Researcher: The target is a DUF2188 domain-containing protein from Bacillaceae.

Target sequence: MKQYVFSFQTDQGKTVVWEEAILASGMMEAFSKAQRLLIKYKQEKGVPVRIRYKGVRYRHTDIA

Starting antibody Fv: VH: QVQLQQSGPRLVRPSQTLSLTCAISGDSITNSAYGWSWIRQSPSRGLEWLGRTFWHDGWENEYAVSVKSRITVNPDTSRNQFTLQLNSVTPEDTALYYCARGNFIYLDLPLDYWGQGTLVTVSS VL: QSALTQPASVSGSPGQSITISCTGTSSNIGDYSYVTWYQQHPDKAPKVLLYYVSDRASGVSSRFSGSKSGNTASLTISGLQAEDQADYHCSSVDGDFLIVFGGGTKLTVL

A model of the two together, with the target as the first chain:
């Protein structure tokens, strides 16, 4: 499995930026998980949240 | 400057395979920020996205449901290009075909660079 | 039978503002979905105007603006000019992140 990295940003008021690394077998699974996180963060933050895809990251599998 | 240059035959007989090539300059087909798509346009259907290939430490493909049984999009890293193969064509596949780069950074996946277009006629 | 519904044509006079609508369903133009708008002049490939509903692509005039409410996105062109005469397409992604387009809108500048 790969780590798919997304950044999230509040789009109203003070800008707050953070990242999530999502473990998935492919891009469509990762994007689906990221979209669920976007919905969660929009509800929790109560303001618009933007999402950007940042690419794949390997940390523990780069030896293979 | 990213540029997409298309090539391939413009006349295809029914039941044959439509094959088109898109050559990429100014970017790499293995750039993980982007997907490499084929789109077609006809008066009756407008723009129709067909499928894509992309590199995320291995090649992945996604295809539109309407053509999934007949389509293949193949990358060629050595030539920095990708191809469309559409099998078993009918006159309904007559259209202006484009290749384009899809930007994965944005979740609406905008197609930010397009090839010049190739009008393909499927006729007996 | 496009996945997204656009008016077939819209017209306006120079200097006016016009709006082109793009209506989908909650699965492609909903609360967490984004919309791309393309401009296409005759015999040319489409060109991105807006993405993320309202962000302008590089070099795009501020006369072009976008918004979304419910399942409908809107492209507004203010200060209409002759060179704005073109076809306009909206797109989004469905629940499987496959790209879907509107049927296109022909803008005529009278």
């Amino acid at each position: 499995m790969k780590q798919y990295v997304f950044s999230f940003q509040t789009d109203q008021g003070k800008t707050v930026v953070w990242e999530e690394a999502i473990l998935a077998s492919g891009m469509m699974e990762a994007f689906s998980k990221a979209q669920r996180l976007l919905i969660k963060y929009k509800q929790e933050k109560g303001v618009p949240v933007r999402i950007r895809y940042k690419g794949v990251r390997y940390r523990h599998t780069d030896i293979a | 400057q990213v540029q997409l240059q298309q090539s391939g035959p413009r006349l295809v007989r029914p039941s044959q395979t439509l094959s088109l090539t898109c050559a990429i300059s100014g970017d790499s087909i293995t750039n993980s920020a982007y997907g490499w798509s084929w789109i077609r346009q006809s008066p009756s259907r407008g723009l129709e996205w067909l499928g894509r290939t992309f590199w995320h430490d291995g090649w992945e493909n996604e295809y539109a449901v309407s053509v999934k049984s007949r389509i293949t999009v193949n990358p060629d890293t050595s030539r920095n290009q990708f191809t469309l193969q559409l099998n078993s064509v009918t006159p309904e596949d007559t259209a202006l075909y484009y290749c384009a780069r899809g930007n994965f950074i944005y979740l609406d996946l905008p197609l930010d660079y397009w090839g010049q277009g190739t009008l393909v006629t499927v006729s007996s | 039978q496009s996945a997204l519904t656009q008016p077939a044509s819209v017209s306006g006079s120079p200097g006016q503002s016009i709006t082109i609508s793009c209506t989908g369903t909650s699965s492609n133009i909903g609360d967490y979905s984004y919309v791309t708008w393309y401009q296409q002049h005759p015999d040319k490939a489409p060109k991105v105007l807006l993405y993320y509903v309202s962000d302008r692509a590089s070099g795009v005039s501020s006369r072009f603006s976008g918004s979304k409410s419910g399942n409908t996105a809107s492209l507004t062109i203010s200060g209409l000019q002759a060179e704005d005469q073109a076809d306009y397409h909206c797109s989004s992604v469905d629940g499987d992140f496959l790209i879907v387009f509107g049927g296109g809108t022909k803008l005529t500048v009278l």

Modeller: Every structure and every effect on binding discussed here is computed, not measured.

Researcher: With residues numbered sequentially along each chain, what does VH I105→Q in CDR-H3 do?

Modeller: It is predicted to be harmless but no improvement, so isoleucine stays. Both residues form a backbone-to-backbone hydrogen bond with target Y53. Glutamine adds a hydrogen bond to target R52, and VH H56 gains contact with target Y4. The new bond may merely replace bonds to water.

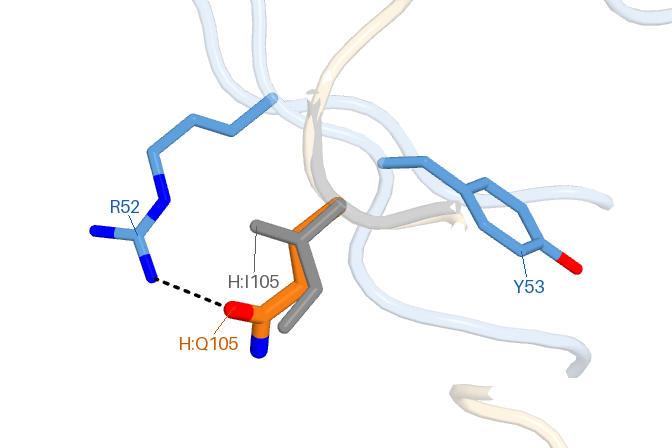
VH I105→Q beside target R52 and Y53, with the old side chain gray, the new one orange and target residues blue. Only one of the repeated predictions is pictured each time, with dashes for its possible hydrogen bonds; the discussion ignores those that don't recur across predictions.

Researcher: What about VL Y34→V in CDR-L1?

Modeller: The predicted effect is negative, and tyrosine is kept. It only grazes target L38, V49, R50 and I51, yet with valine the complex cannot be modelled reliably. The large ring may fill space or support neighbouring loops in a way that valine cannot.

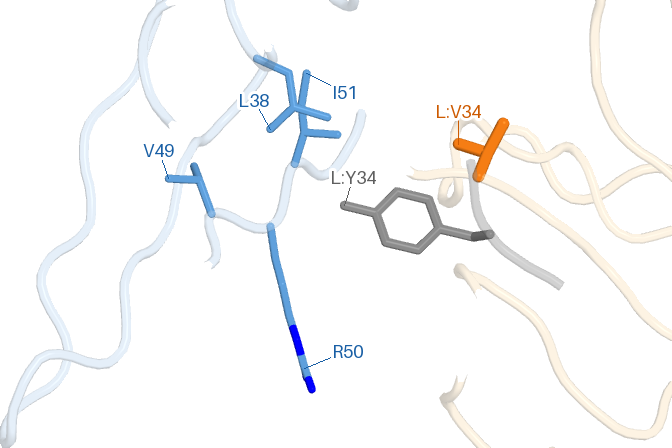
VL Y34→V with target L38, V49, R50 and I51.

Researcher: And VH S32→T in CDR-H1?

Modeller: The predicted effect is neutral, so serine stays. Either small hydroxyl side chain just brushes target Y53, leaving the added methyl group little to do. Elsewhere, VL Y34 settles against target L38 without evident benefit.

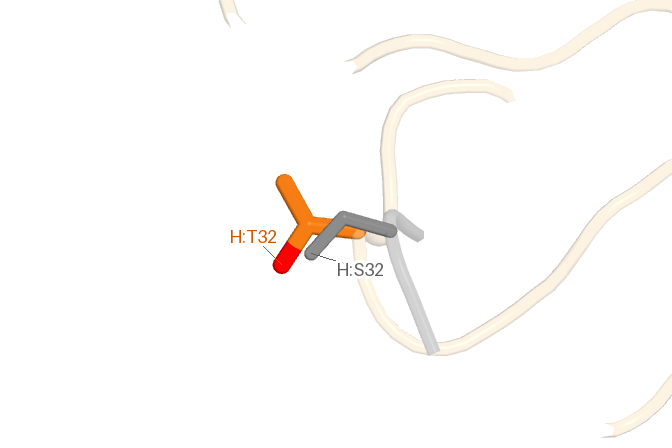
VH S32→T, with no target residue near enough to be drawn.

Researcher: How does VH F54→L in CDR-H2 fare?

Modeller: This variant is expected to bind about as well, and it is not carried forward. Leucine rests against target M27 as phenylalanine does, while VH H56 picks up target Y4. That suggests an aliphatic side chain can supply this hydrophobic contact as well as a ring can.

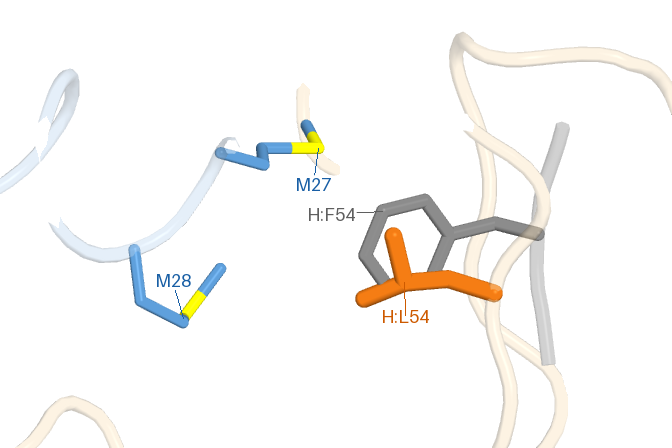
VH F54→L with target M27 and M28.

Researcher: In the same loop, what happens with VH H56→W?

Modeller: It is expected to hurt, so histidine remains. Histidine lies against target M27, Y53 and V56, hydrogen-bonds to Y53, and bonds through its backbone to target K2. The tryptophan variant has no dependable binding geometry. Its double ring may be too bulky for this partly polar site.

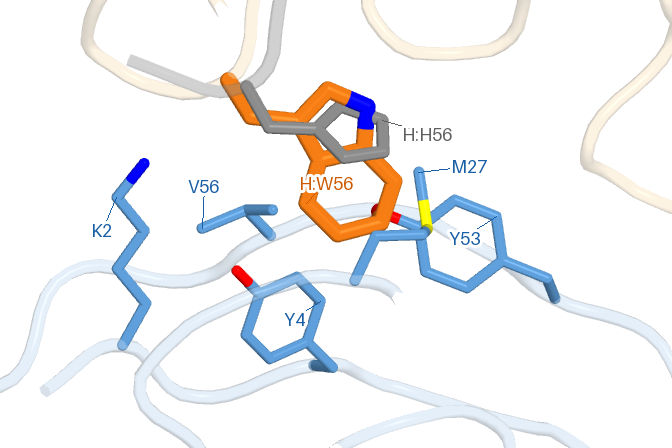
VH H56→W with target K2, Y4, M27, Y53 and V56.

Researcher: What does VH F104→K do in CDR-H3?

Modeller: It is predicted to be very harmful and is dropped. Phenylalanine sits against target M27 and Y53, whereas the lysine variant cannot be placed on the target with confidence. A likely reason is that a flexible, charged chain is a poor replacement for a flat ring on a hydrophobic surface.

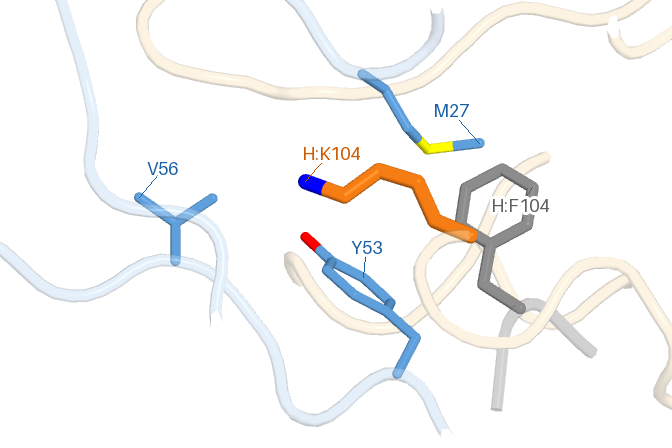
VH F104→K, laid onto the earlier design's pose, with target M27, Y53 and V56.

Researcher: And VH G102→L, also in CDR-H3?

Modeller: Predicted binding is essentially unchanged, so the substitution is not adopted. Neither residue makes a lasting contact with the target. VL F97 loses its contact with target M28, but the loop seems to have room for a side chain here.

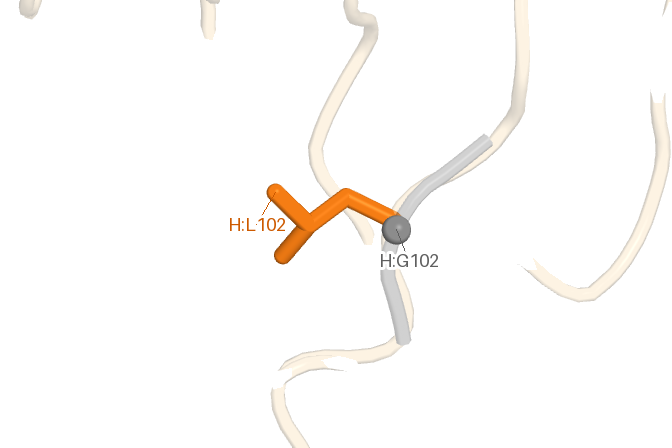
VH G102→L, with no target residue close enough to show.

Researcher: What about VL D96→I in CDR-L3?

Modeller: This variant is expected to be a weaker binder, so aspartate stays. It makes only glancing contact with target M28, and the isoleucine variant gives no trustworthy model of the complex. The contacts do not explain the loss, though aspartate may help shape the loop.

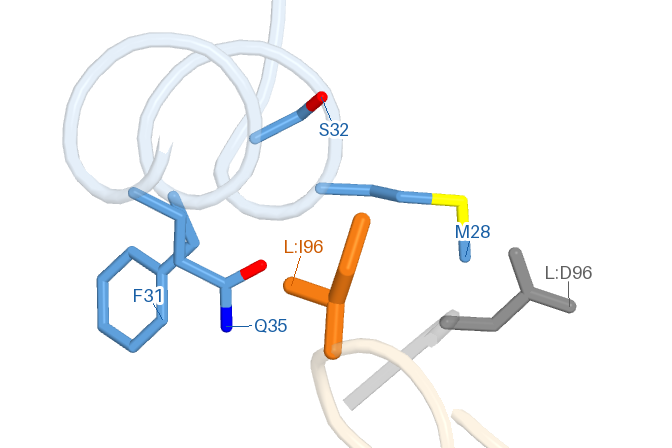
VL D96→I with target M28, F31, S32 and Q35.

Researcher: How does VH G102→V fare?

Modeller: The predicted effect is positive, and this variant becomes the current lead. The contacts do not account for it: valine, like glycine, has no persistent target contact, and VL F97 loses target M28 just as in the leucine variant. Valine branches closer to the backbone than leucine does, so it may restrain CDR-H3 or fit within the antibody better.

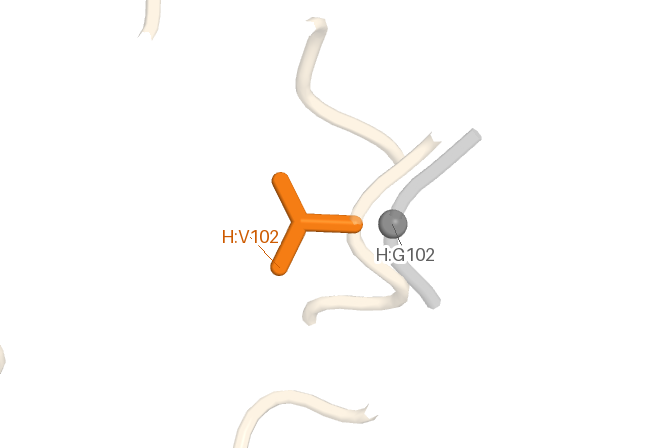
VH G102→V, with no target residue near enough to appear.

Researcher: What happens when VH L107→F and VH L109→F are made together in CDR-H3?

Modeller: The pair is predicted to be helpful, and both join VH V102 in the current lead. At VH 107, phenylalanine keeps leucine's contacts with target F31 and I51 and also reaches target F6. At VH 109, a faint touch on target F31 becomes packing against both M27 and F31. The larger rings probably cover this hydrophobic patch more fully, but this variant cannot separate their contributions.

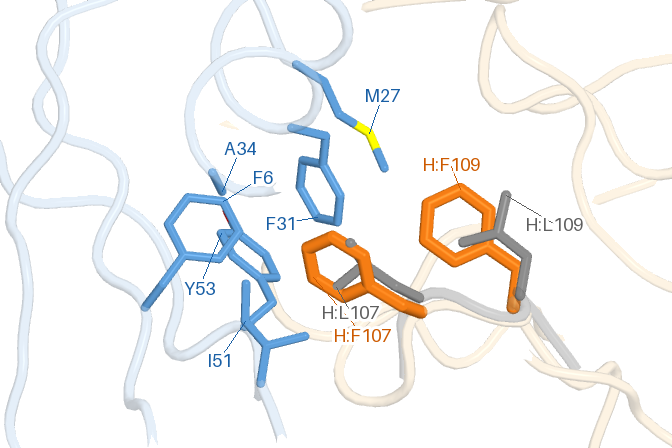
VH L107→F and VH L109→F with target F6, M27, F31, A34, I51 and Y53.

Researcher: And VL F97→M in CDR-L3?

Modeller: That substitution is expected to hurt and is set aside. In the current lead, the ring lies along a target helix, touching M28, F31, S32 and Q35. Methionine holds on to M28 and F31 but loses S32 and Q35, which suggests that a broad ring covers this helix face better than a narrow chain.

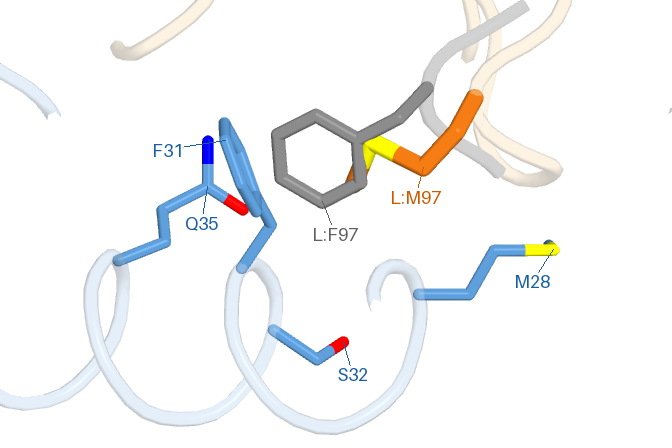
VL F97→M with target M28, F31, S32 and Q35.

Researcher: What does VH F104→M do?

Modeller: The predicted effect is strongly negative, so phenylalanine stays. Methionine touches the same target residues, M27 and Y53, so the contacts alone offer no explanation. With lysine also faring badly, the position seems to need the shape or rigidity of the ring as well as its hydrophobicity.

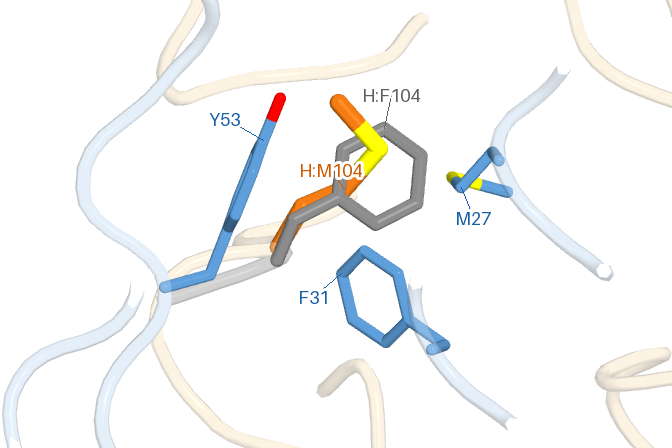
VH F104→M with target M27, F31 and Y53.

Researcher: What about VL Y52→W in CDR-L2?

Modeller: It is expected neither to help nor to hurt, and the current lead keeps tyrosine. Both rings lie against target R50, but tryptophan lacks tyrosine's hydrogen bond to the backbone of target I51. Its wider surface may make up for that loss.

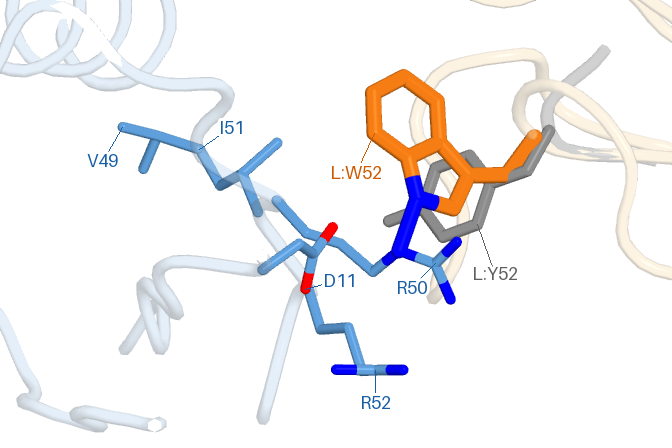
VL Y52→W with target D11, V49, R50, I51 and R52.

Researcher: How does VH H56→D fare?

Modeller: This variant is expected to be a much stronger binder and becomes the current lead. Aspartate gives up histidine's contacts with target Y53 and V56, while keeping the backbone bond to target K2 and the packing against Y4 and M27. It adds a salt bridge to K2 and hydrogen bonds to Y4 and the M27 backbone. A compact carboxylate appears to suit this cluster of hydrogen-bond donors better than histidine or tryptophan.

The surroundings shift too. VH D57 gains its own salt bridge to target K2, and VH F54 and F104 pick up target M28 as VH E62 releases it. VH F104 loses target Y53, and VH F109 loses target M27.

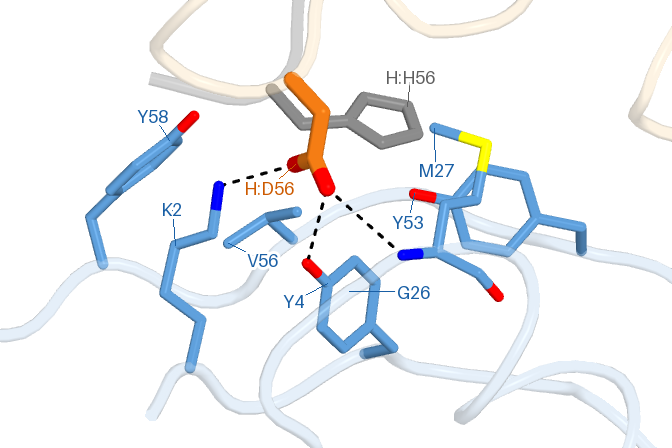
VH H56→D with target K2, Y4, G26, M27, Y53, V56 and Y58.

Researcher: And VL Y32→E in CDR-L1?

Modeller: It is predicted to be harmless, with no gain to carry forward. Tyrosine leans on target I39 and K42. Glutamate keeps only I39 and, despite its charge, forms no salt bridge with K42. VH D56 also stops packing against target M27. The ring at VL 32 therefore looks dispensable.

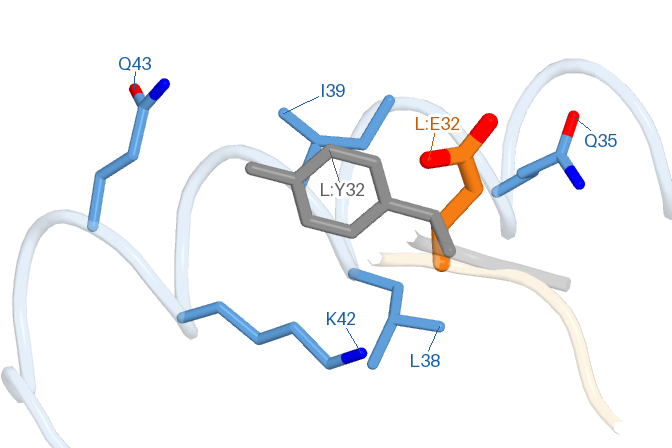
VL Y32→E with target Q35, L38, I39, K42 and Q43.

Researcher: What happens with VH F109→L, which restores the starting residue?

Modeller: The predicted effect is neutral, and the current lead retains phenylalanine. Its ring now contacts target M28 and F31, whereas leucine scarcely reaches F31. VH F107 gains target A34, while VH D56 loses its packing against target M27 and VL F97 loses target M28 and S32. Since the reversal is tolerated, VH F107 may supply most of the pair's earlier benefit, although the background now includes VH D56.

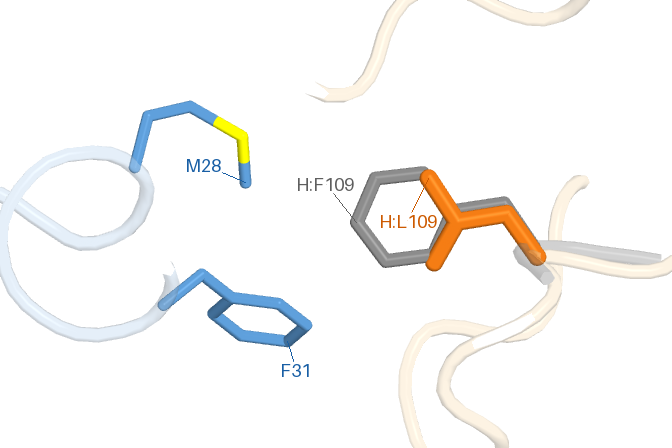
VH F109→L with target M28 and F31.

Researcher: What about VH F54→N together with VH D56→G?

Modeller: This variant is expected to be a far weaker binder and is not kept. Phenylalanine covers target M27 and M28, while the smaller, polar asparagine only skims M27. Glycine preserves the backbone bond to target K2 but loses aspartate's salt bridge and its interactions with target Y4 and M27.

Elsewhere, VH E60 takes over the hydrogen bonds to target Y4 and the M27 backbone, and VH E62 regains target M28. However, VH D57 loses its salt bridge to target K2, VH F104 loses target M28, and VH Y106 loses target R52. Removing both hydrophobic cover and a charge plausibly explains the drop, but neither substitution can be blamed alone.

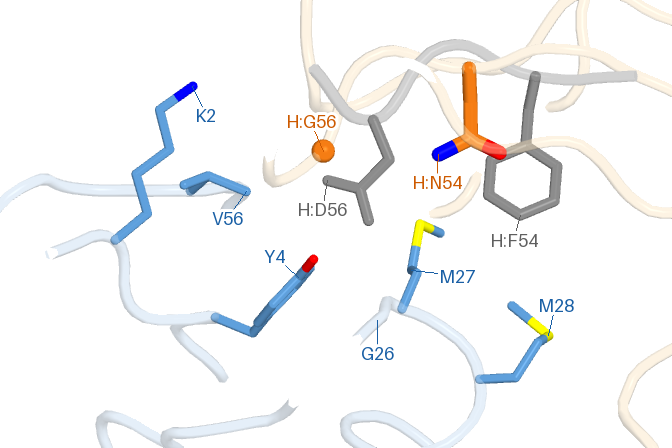
VH F54→N and VH D56→G with target K2, Y4, G26, M27, M28 and V56.

Researcher: Which design is best overall?

Modeller: It is the one carrying VH H56→D, G102→V, L107→F and L109→F, with VL unchanged. It is expected to be a much stronger binder than the start, and its interface is modelled with confidence.

Final design: VH: QVQLQQSGPRLVRPSQTLSLTCAISGDSITNSAYGWSWIRQSPSRGLEWLGRTFWDDGWENEYAVSVKSRITVNPDTSRNQFTLQLNSVTPEDTALYYCARVNFIYFDFPLDYWGQGTLVTVSS VL: QSALTQPASVSGSPGQSITISCTGTSSNIGDYSYVTWYQQHPDKAPKVLLYYVSDRASGVSSRFSGSKSGNTASLTISGLQAEDQADYHCSSVDGDFLIVFGGGTKLTVL

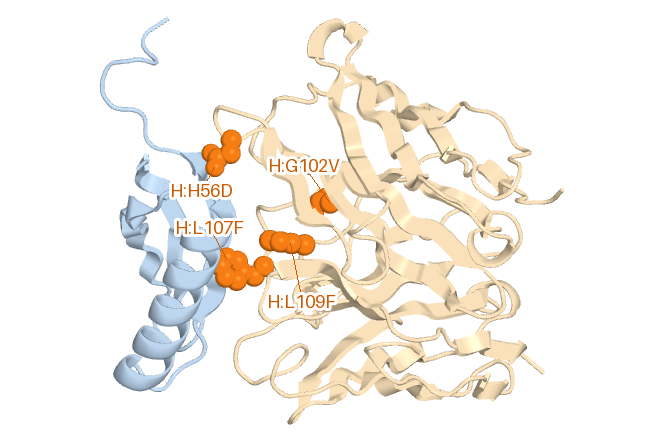
The whole final complex, with the target pale blue, the binder pale orange and the side chains that differ from the start as orange spheres.

Researcher: What does this target want from a binder?

Modeller: The predictions favor aromatic rings over the target's hydrophobic patch, with acidic residues beside it. VH F104 covers target M27 and M28, VH F107 reaches target F6, F31, Q35 and I51, and VL F97 lies along the target helix from M28 to Q35. Aspartate at VH 56 engages target K2, Y4 and the M27 backbone, supported by VH D57. Away from direct contact, valine is preferred to glycine or leucine at VH 102.

Along the target strand, the backbone of VH 105 pairs with target Y53, an aromatic residue at VL 52 rests on target R50, and VL D55 forms a salt bridge with that arginine. There is latitude at VH 54 and 109, where either leucine or phenylalanine serves, and some at VH 32, VH 105 and VL 32.

The predictions argue most strongly against lysine or methionine at VH 104, and against combining asparagine at VH 54 with glycine at VH 56. They also disfavor tryptophan at VH 56, methionine at VL 97, valine at VL 34 and isoleucine at VL 96. Those last two positions hardly touch the target in the starting model, so sparse contact does not mean a residue is free to change.